# Fitting a nanobody to a bacterial response regulator

How do you hold on to a surface where a few greasy side chains sit among acids and small polar groups? That is the problem posed by this site on a bacterial response regulator. Covering a methionine or an isoleucine is usually rewarding, but every polar group that loses its water along the way needs a new partner.

Here is the target: MKKILIIEDEETISSMYKAGLEDEGHQIIVAKDGEEGFIKAKEGKPDLILLDIILPKIDGFGVLKKLKEDATTKGIMVVMLTNLGQEDDKGKAKKIGAIDYWVKADYTPSEVSKKIGKLLS

And here is our starting nanobody: EVQLVESGGGLVQPGGSLRLSCAASGFDFDKSWMSWVRQAPGKGLEWVATITNNGKNTDYVDSVKGRFTISRDNAKKSLYLQMNSLRAEDTAVYYCARISGNRGGPKYRGQGTLVTVSS

Modelled complex:
Amino acid sequence: MKKILIIEDEETISSMYKAGLEDEGHQIIVAKDGEEGFIKAKEGKPDLILLDIILPKIDGFGVLKKLKEDATTKGIMVVMLTNLGQEDDKGKAKKIGAIDYWVKADYTPSEVSKKIGKLLS
Amino acid sequence: EVQLVESGGGLVQPGGSLRLSCAASGFDFDKSWMSWVRQAPGKGLEWVATITNNGKNTDYVDSVKGRFTISRDNAKKSLYLQMNSLRAEDTAVYYCARISGNRGGPKYRGQGTLVTVSS
Repeated sequence: MKKILIIEDEETISSMYKAGLEDEGHQIIVAKDGEEGFIKAKEGKPDLILLDIILPKIDGFGVLKKLKEDATTKGIMVVMLTNLGQEDDKGKAKKIGAIDYWVKADYTPSEVSKKIGKLLS
Repeated sequence: EVQLVESGGGLVQPGGSLRLSCAASGFDFDKSWMSWVRQAPGKGLEWVATITNNGKNTDYVDSVKGRFTISRDNAKKSLYLQMNSLRAEDTAVYYCARISGNRGGPKYRGQGTLVTVSS
């Protein structure tokens, strides 16, 4: 069992990934915007963060930068999980420190859960 | 304007079946992944099932695997959920949801259809 933070502003989408990850036995924290996401990362100390790019307040690149600049959170694995059409942002995310970049349309919720399990095992 | 209209809900006994439908308009349905989500009284949203835009891949929350089947008809711009072996815990308002598509679009969920499973 691992602790996973999902930073996603759309409840329909976050519930989808939450359900898949809970089926695998993980504890799930959800944040609905970039500010909440950073706060919950610091307080919750998750083992992995799933981070959307399009977010209210602080977007996903901004959150990723804050996470990697903060000594208490920079060691947390961050995977970008984003919509179709963000191809040019993959290199940017890797430069900042994301360990991977997944396009939502390429993977079903169960496939995302399995990929997460591999990263955490 | 995106519109998603769910129908087919009702009262059913445990062990029974229902088929939900969703009529979609106002977007490229055949380029969108679609899902069913549900909300039981006093609970948060729960994901139920997802189907890819071409219908070839499906995915389900564990609690409904083997009992529910998601399907779509792109010519009719319709999404379906066949629910078999219904249980009391399946009682919820069921929503049709658009999962993939443009960013920053309007809300991607209809008004819902109520399914009540009660003996």

Every structure and every change in binding that follows is a computer prediction, with nothing measured. Residues are numbered sequentially along each chain, without an antibody scheme.

At the start, the binder's W33 in CDR1 lies against target A105, Y107 and T108, while its D59 in CDR2 hydrogen-bonds to target T108 and S110. Framework W47 covers target M16, A19 and P109. From CDR3, I99 meets target M16 and R103 meets target I54.

## W33I/S35I/D59H/R103Q

Our first mutant, W33I/S35I/D59H/R103Q, gives a large predicted loss against the starting design. It gives up the binder's aromatic ring at 33, the carboxylate that bonds to target T108 and S110, and the arginine beside target I54. No reliable pose emerges, so we cannot say what the replacements touch.

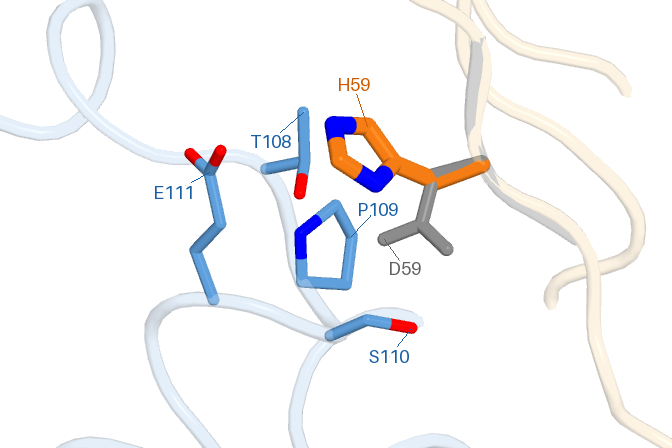
D59H, overlaid on the earlier pose near target T108 to E111, with the old side chain gray, the new one orange and the target's residues blue. The close-ups each come from a single predicted structure, whose polar contacts are dashed; the text counts only contacts that most of the models share.

## W33N/R103Q

W33N/R103Q is computed to be unfavorable. Two neutral amides replace the binder's tryptophan and arginine, and their placement is uncertain. A small asparagine probably cannot cover target A105, Y107 and T108 as an indole does, though either edit could be responsible.

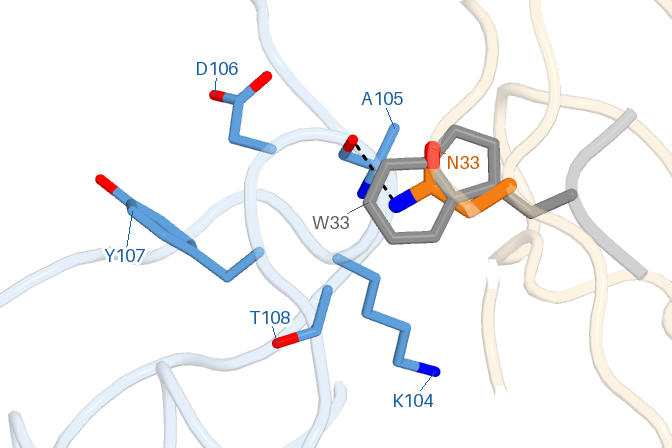
W33N beside target K104 to T108.

## W33P/T50S/D59S/R103Y

With W33P/T50S/D59S/R103Y, we get a large predicted loss. There is no dependable pose, so we reason from the old contacts. Proline removes the binder's ring from the target's A105 loop and constrains CDR1, while serine at 59 may be too short to reach the target's hydroxyls.

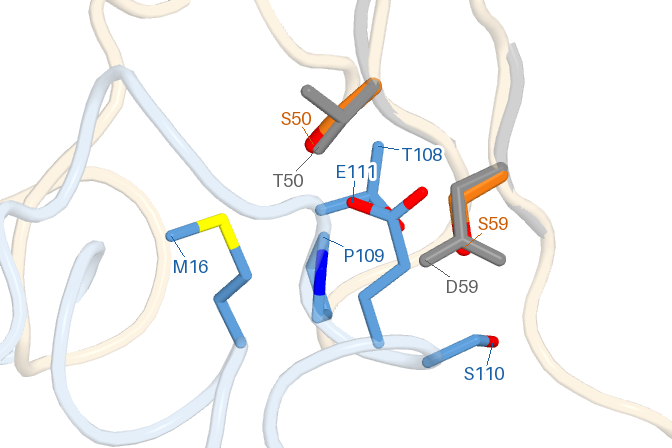
D59S and T50S, overlaid on the earlier pose near target M16 and T108 to E111.

## W33K/R103S

W33K/R103S is computed to be strongly unfavorable. The binder trades a flat ring for a flexible charged chain, and shortens the residue that rests on target I54. Poorer packing is plausible at both places, although the new contacts cannot be assigned.

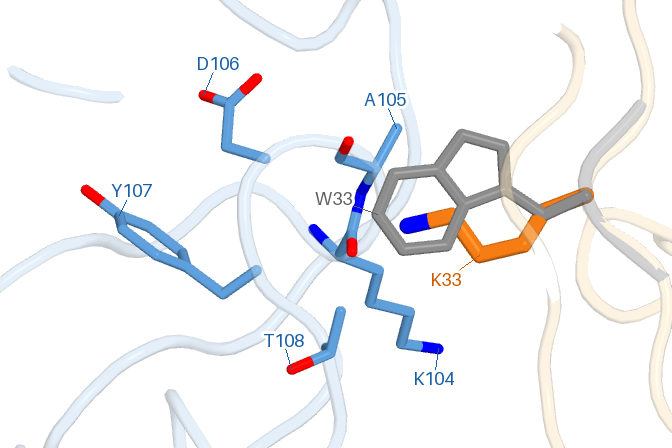
W33K, overlaid on the earlier pose near target K104 to T108.

## S100R/N102S/G105S/P106G

Moving to CDR3, S100R/N102S/G105S/P106G brings a predicted loss. None of the original residues holds a steady target contact, and the mutant has no trustworthy placement. The contacts leave this result unexplained.

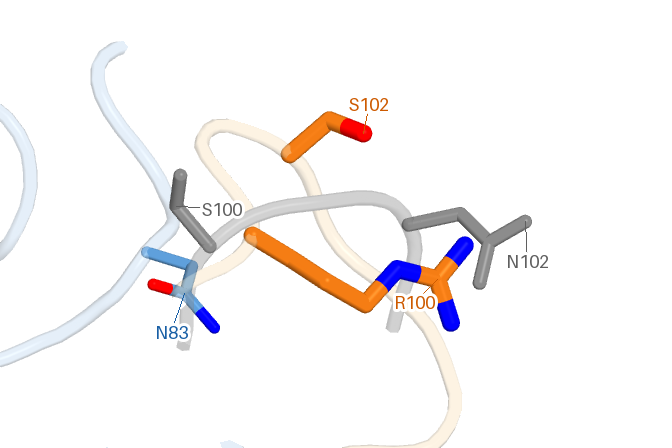
S100R and N102S near target N83.

## A97K/R103G

For A97K/R103G, the predicted loss is large. Binder A97 only grazes target T12, and a lysine may be hard to accommodate at the base of CDR3. Glycine, meanwhile, deletes the side chain that meets target I54. Without a settled pose, both explanations remain guesses.

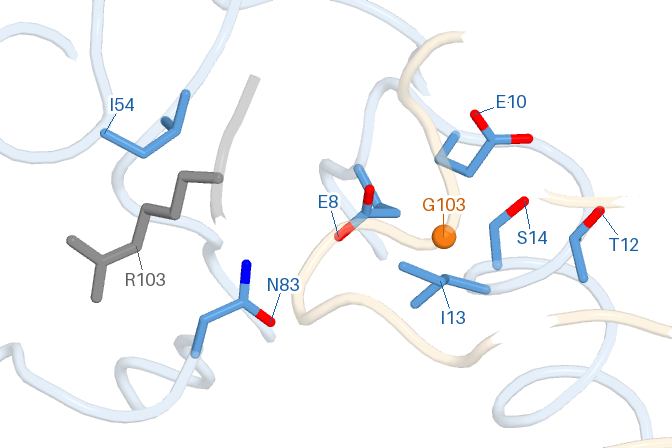
R103G, overlaid on the earlier pose, with target residues including E10, T12, I54 and N83.

## D59E/R103K

D59E/R103K is computed to be strongly unfavorable. Notice that both charges are preserved, yet the binder can no longer be placed reliably. Glutamate is a carbon longer than aspartate, and lysine lacks arginine's flat guanidinium. We can infer that geometry matters beyond charge for at least one of these positions.

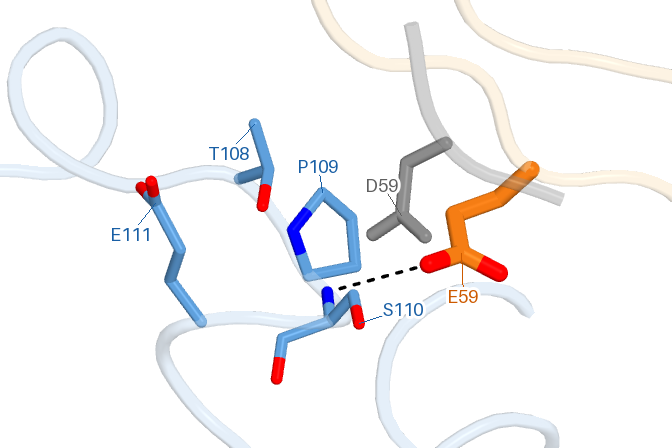
D59E near target T108, P109, S110 and E111.

## G104S/P106G

G104S/P106G leaves predicted binding essentially unchanged. Neither CDR3 position engages the target steadily, before or after. Binder Y108 picks up a contact with target E10, to no evident benefit, and the starting sequence remains the best design so far.

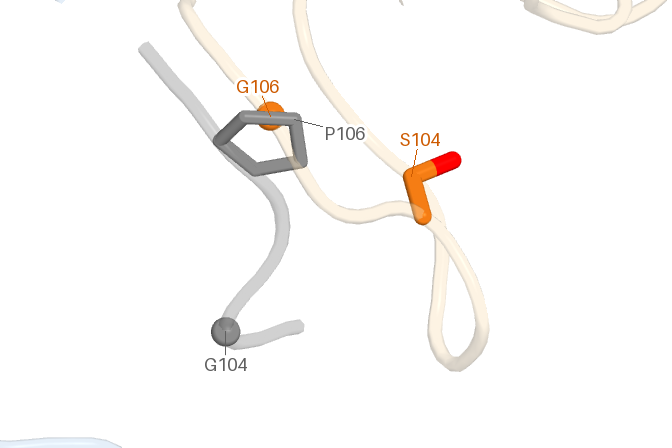
G104S and P106G, with the old binder overlaid on the new pose and no target residue close enough to draw.

## N57R/S100P/G101R/N102G

N57R/S100P/G101R/N102G produces a large predicted gain. Four binder positions that had no steady contact now reach the target. In CDR2, R57 forms a salt bridge with target E111 and a hydrogen bond to the backbone of target D106. In CDR3, R101 pairs with the charge of target D106, lies against target A105 and bonds to its backbone. Binder G102 makes a backbone-to-backbone hydrogen bond with target N83, which binder P100 also brushes.

Long, positive side chains suit these acids, and proline and glycine may help the loop turn toward the target, but we cannot divide the credit. All four edits go forward in the best design so far.

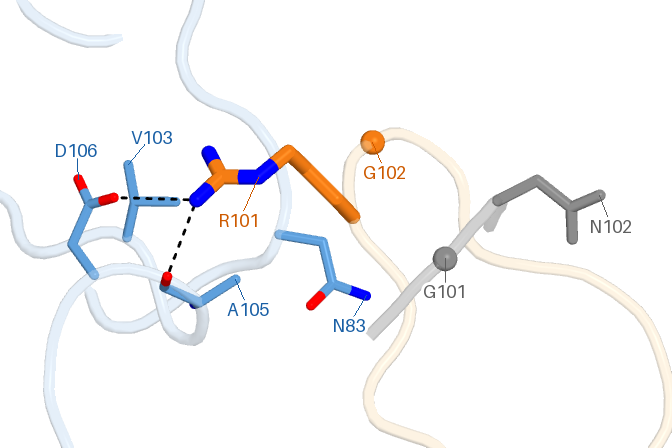
G101R and N102G with target N83, V103, A105 and D106.

## W33F/S35Y

On that new background, W33F/S35Y is computed to be about neutral. Phenylalanine keeps the tryptophan's contacts with target A105, D106 and Y107, dropping T108, while binder Y35 finds no steady partner. Elsewhere, some packing is added and a hydrogen bond to target D23 disappears. A smaller aromatic ring seems acceptable at 33, at least in this pairing, but neither edit is kept.

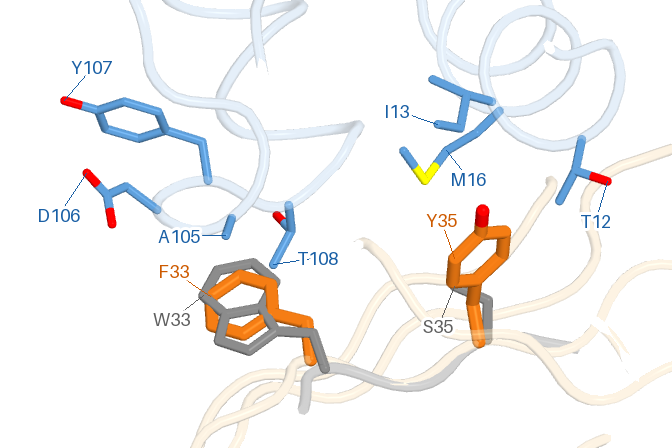
W33F and S35Y with target T12, I13, M16 and A105 to T108.

## W33F/S35G/D59G/I99L

W33F/S35G/D59G/I99L comes out as a large predicted loss. We have just seen phenylalanine tolerated, so suspicion falls on the other edits. Glycine at 59 has no side chain to bond with target T108 and S110, and leucine at 99 may fit target M16 differently. The pose is too uncertain to tell us more.

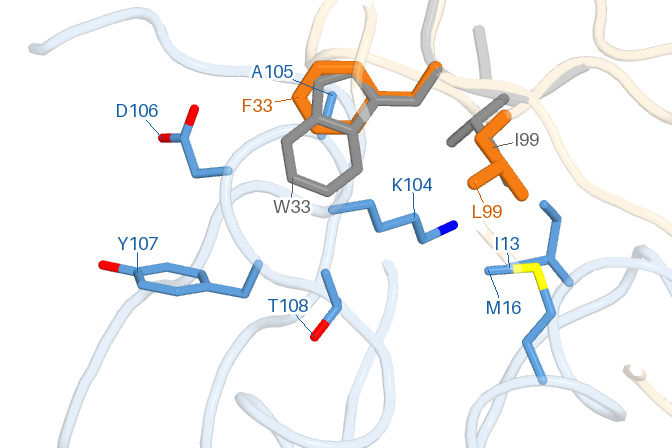
W33F and I99L, overlaid on the earlier pose near target I13, M16 and K104 to T108.

## T50Y/R57Q/D59L/Y108H

T50Y/R57Q/D59L/Y108H is computed to be highly unfavorable. The binder loses the charge that pairs with target E111 and offers leucine to hydroxyls that previously had an aspartate. It also adds bulk near target M16 and changes the ring beside target E10 and I13. Any of these could contribute, and no convincing pose separates them.

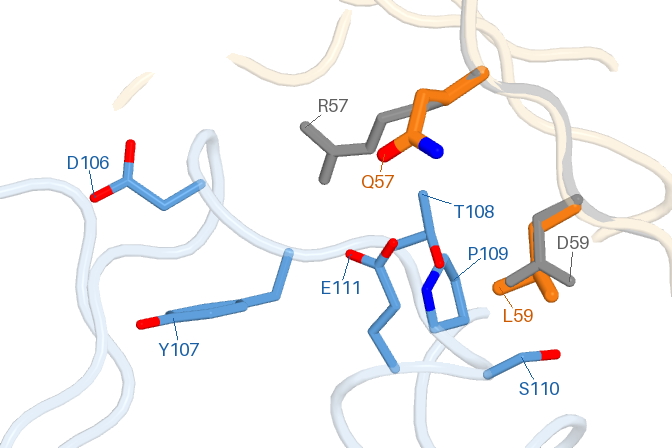
D59L and R57Q, overlaid on the earlier pose near target D106 to E111.

## G102T/P106G

G102T/P106G yields a predicted gain. Binder 102 actually loses its backbone bond to target N83, with threonine only skimming N83 and L84, and binder 106 still makes no steady contact. But look at the neighbors. The backbone of binder P100 now bonds to target N83, that of binder R101 bonds to the backbone of target L84, and binder Y108 reaches target T12.

The benefit may therefore come from CDR3 settling differently. Both edits join the best design so far.

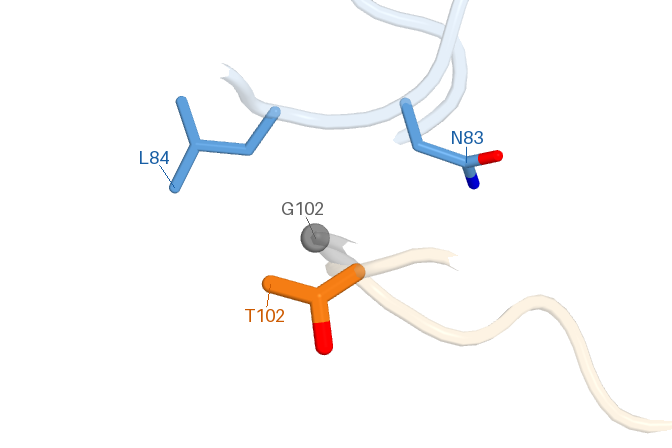
G102T beside target N83 and L84.

## R101K/Y108F

R101K/Y108F is computed to be unfavorable. Lysine preserves the backbone bond to target L84 and the contact with target A105, and even adds packing against L84. Phenylalanine stays on target E10 and I13 but loses T12. The missing tyrosine hydroxyl may matter, though we cannot rule out the missing guanidinium.

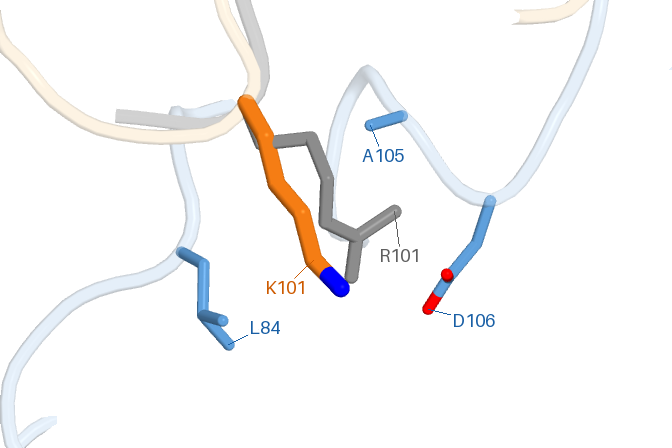
R101K with target L84, A105 and D106.

## P100N/T102Q/R103V/Y108K

P100N/T102Q/R103V/Y108K carries a large predicted loss. In the best design so far, binder R103 forms a salt bridge with target D52 and bonds to the backbone of target I54, besides packing against it. Valine retains only the packing. Lysine at 108 lets go of target E10, T12 and I13, and the backbone bonds to target N83 and L84 vanish. Much of CDR3's hold seems to go at once.

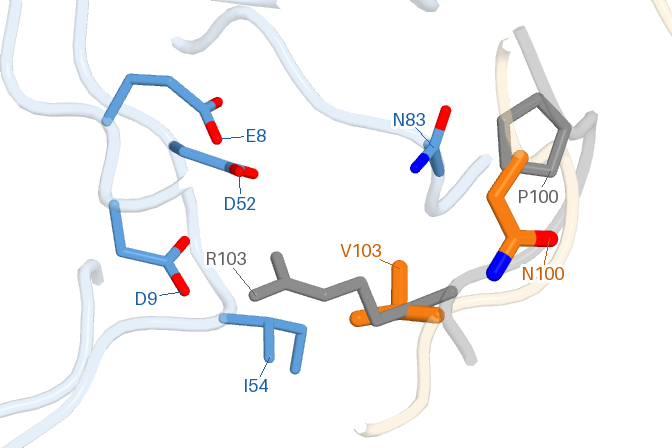
R103V and P100N with target E8, D9, D52, I54 and N83.

## S32D/K56R/R57G/T102G

For S32D/K56R/R57G/T102G, we see a predicted loss. Binder positions 32 and 56 have no steady contact either way. Glycine at 102 recovers its backbone bond with target N83, but glycine at 57 gives up the salt bridge to target E111. Packing shifts elsewhere, and binder D59 loses its bond to the backbone of target S110. These losses plausibly outweigh the recovered bond.

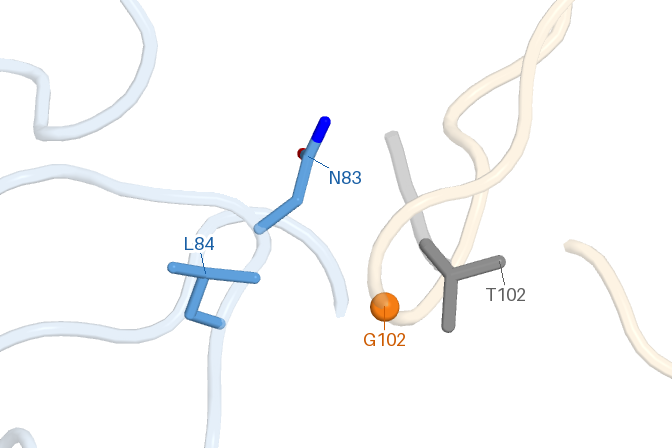
T102G beside target N83 and L84.

## W33D/Y108F

W33D/Y108F is computed to be strongly unfavorable. Where the binder's tryptophan spans target A105 to T108, aspartate hardly reaches A105. Binder F108 again misses target T12, and the backbone bond to target L84 goes too. Since Y108F also appears in a milder loss, W33D is the likelier main cause: it replaces a broad ring with a negative charge near the target's acidic D106.

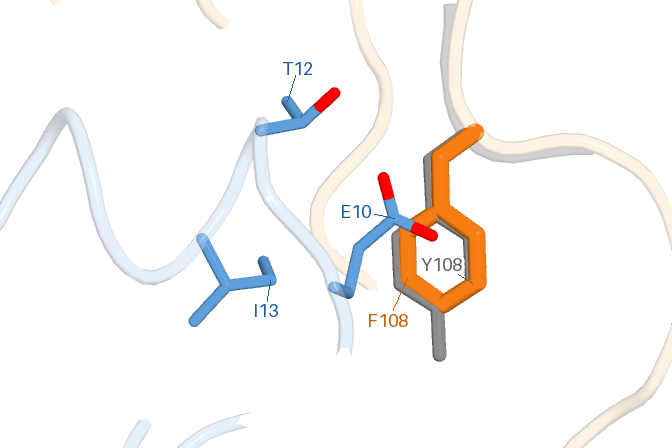
Y108F with target E10, T12 and I13.

## S35F/T50Y

S35F/T50Y results in a large predicted loss. Both new rings make more contact than the small residues they replace: binder F35 with target T12, I13 and M16, and binder Y50 with target M16, T108 and P109. However, binder W47 leaves target A19, and binder D62 leaves target D23. Perhaps the added bulk props the framework away from that helix, so that local packing comes at the expense of the overall fit.

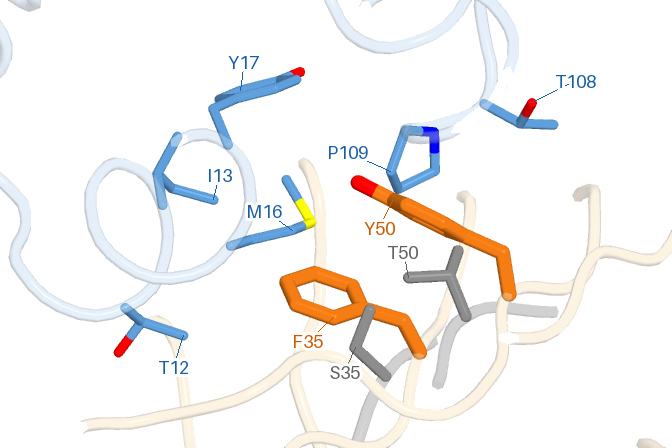
T50Y and S35F with target T12, I13, M16, Y17, T108 and P109.

## R57G/R103N

R57G/R103N is computed to be highly unfavorable. The salt bridges to target E111 and D52 both disappear. Asparagine still touches target I54 and finds a hydrogen bond to target N83, but the binder's backbone bonds from P100 and R101 are lost. R57G appears in a milder loss earlier, which suggests that binder R103 matters in its own right, perhaps by anchoring CDR3.

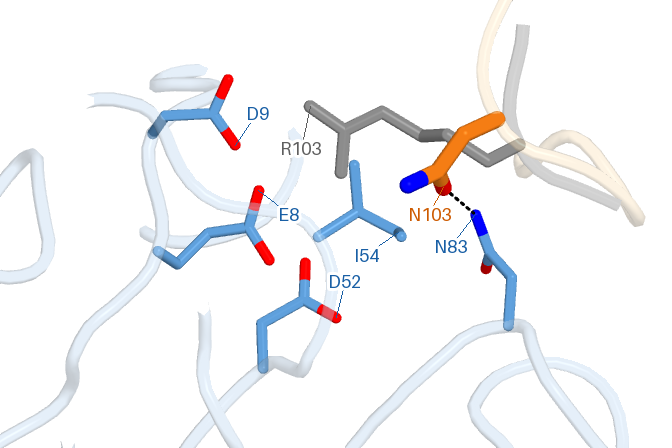
R103N with target E8, D9, D52, I54 and N83.

## What this target wants from a binder

The best design overall carries N57R/S100P/G101R/N102T/P106G. It shows a large predicted gain over the start, and its interface is modelled with moderate confidence.

Its sequence is: EVQLVESGGGLVQPGGSLRLSCAASGFDFDKSWMSWVRQAPGKGLEWVATITNNGKRTDYVDSVKGRFTISRDNAKKSLYLQMNSLRAEDTAVYYCARIPRTRGGGKYRGQGTLVTVSS

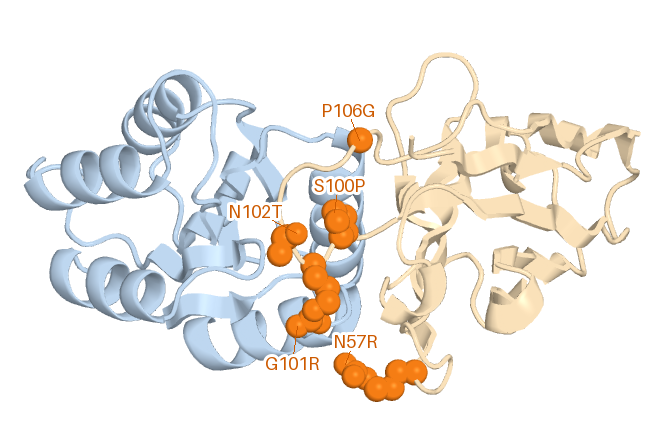
The whole final complex, with the target pale blue, the binder pale orange and the side chains that differ from the start as orange spheres.

Every mutant combines edits, so the preferences of single positions are inferences. On the target's stretch from A105 to E111, the predictions favor an aromatic ring at binder 33, an aspartate at 59 for the target's hydroxyls, and an arginine at 57 to reach target E111.

In CDR3, they favor arginine at 101 against target A105, arginine at 103 for target D52 and I54, and tyrosine at 108 against target E10, T12 and I13. They also favor a loop that presents its backbone to target N83 and L84, as it does with binder P100, T102 and G106. The binder's hydrophobic W47 and I99 cover target M16, with the small S35 and T50 alongside.

The predictions argue against small or charged replacements for the ring at binder 33, against removing the arginines that meet the target's acids, and against bulky rings at 35 and 50 together. Even swaps that preserve charge deserve caution, because this site appears to ask for the reach and shape of a side chain as well.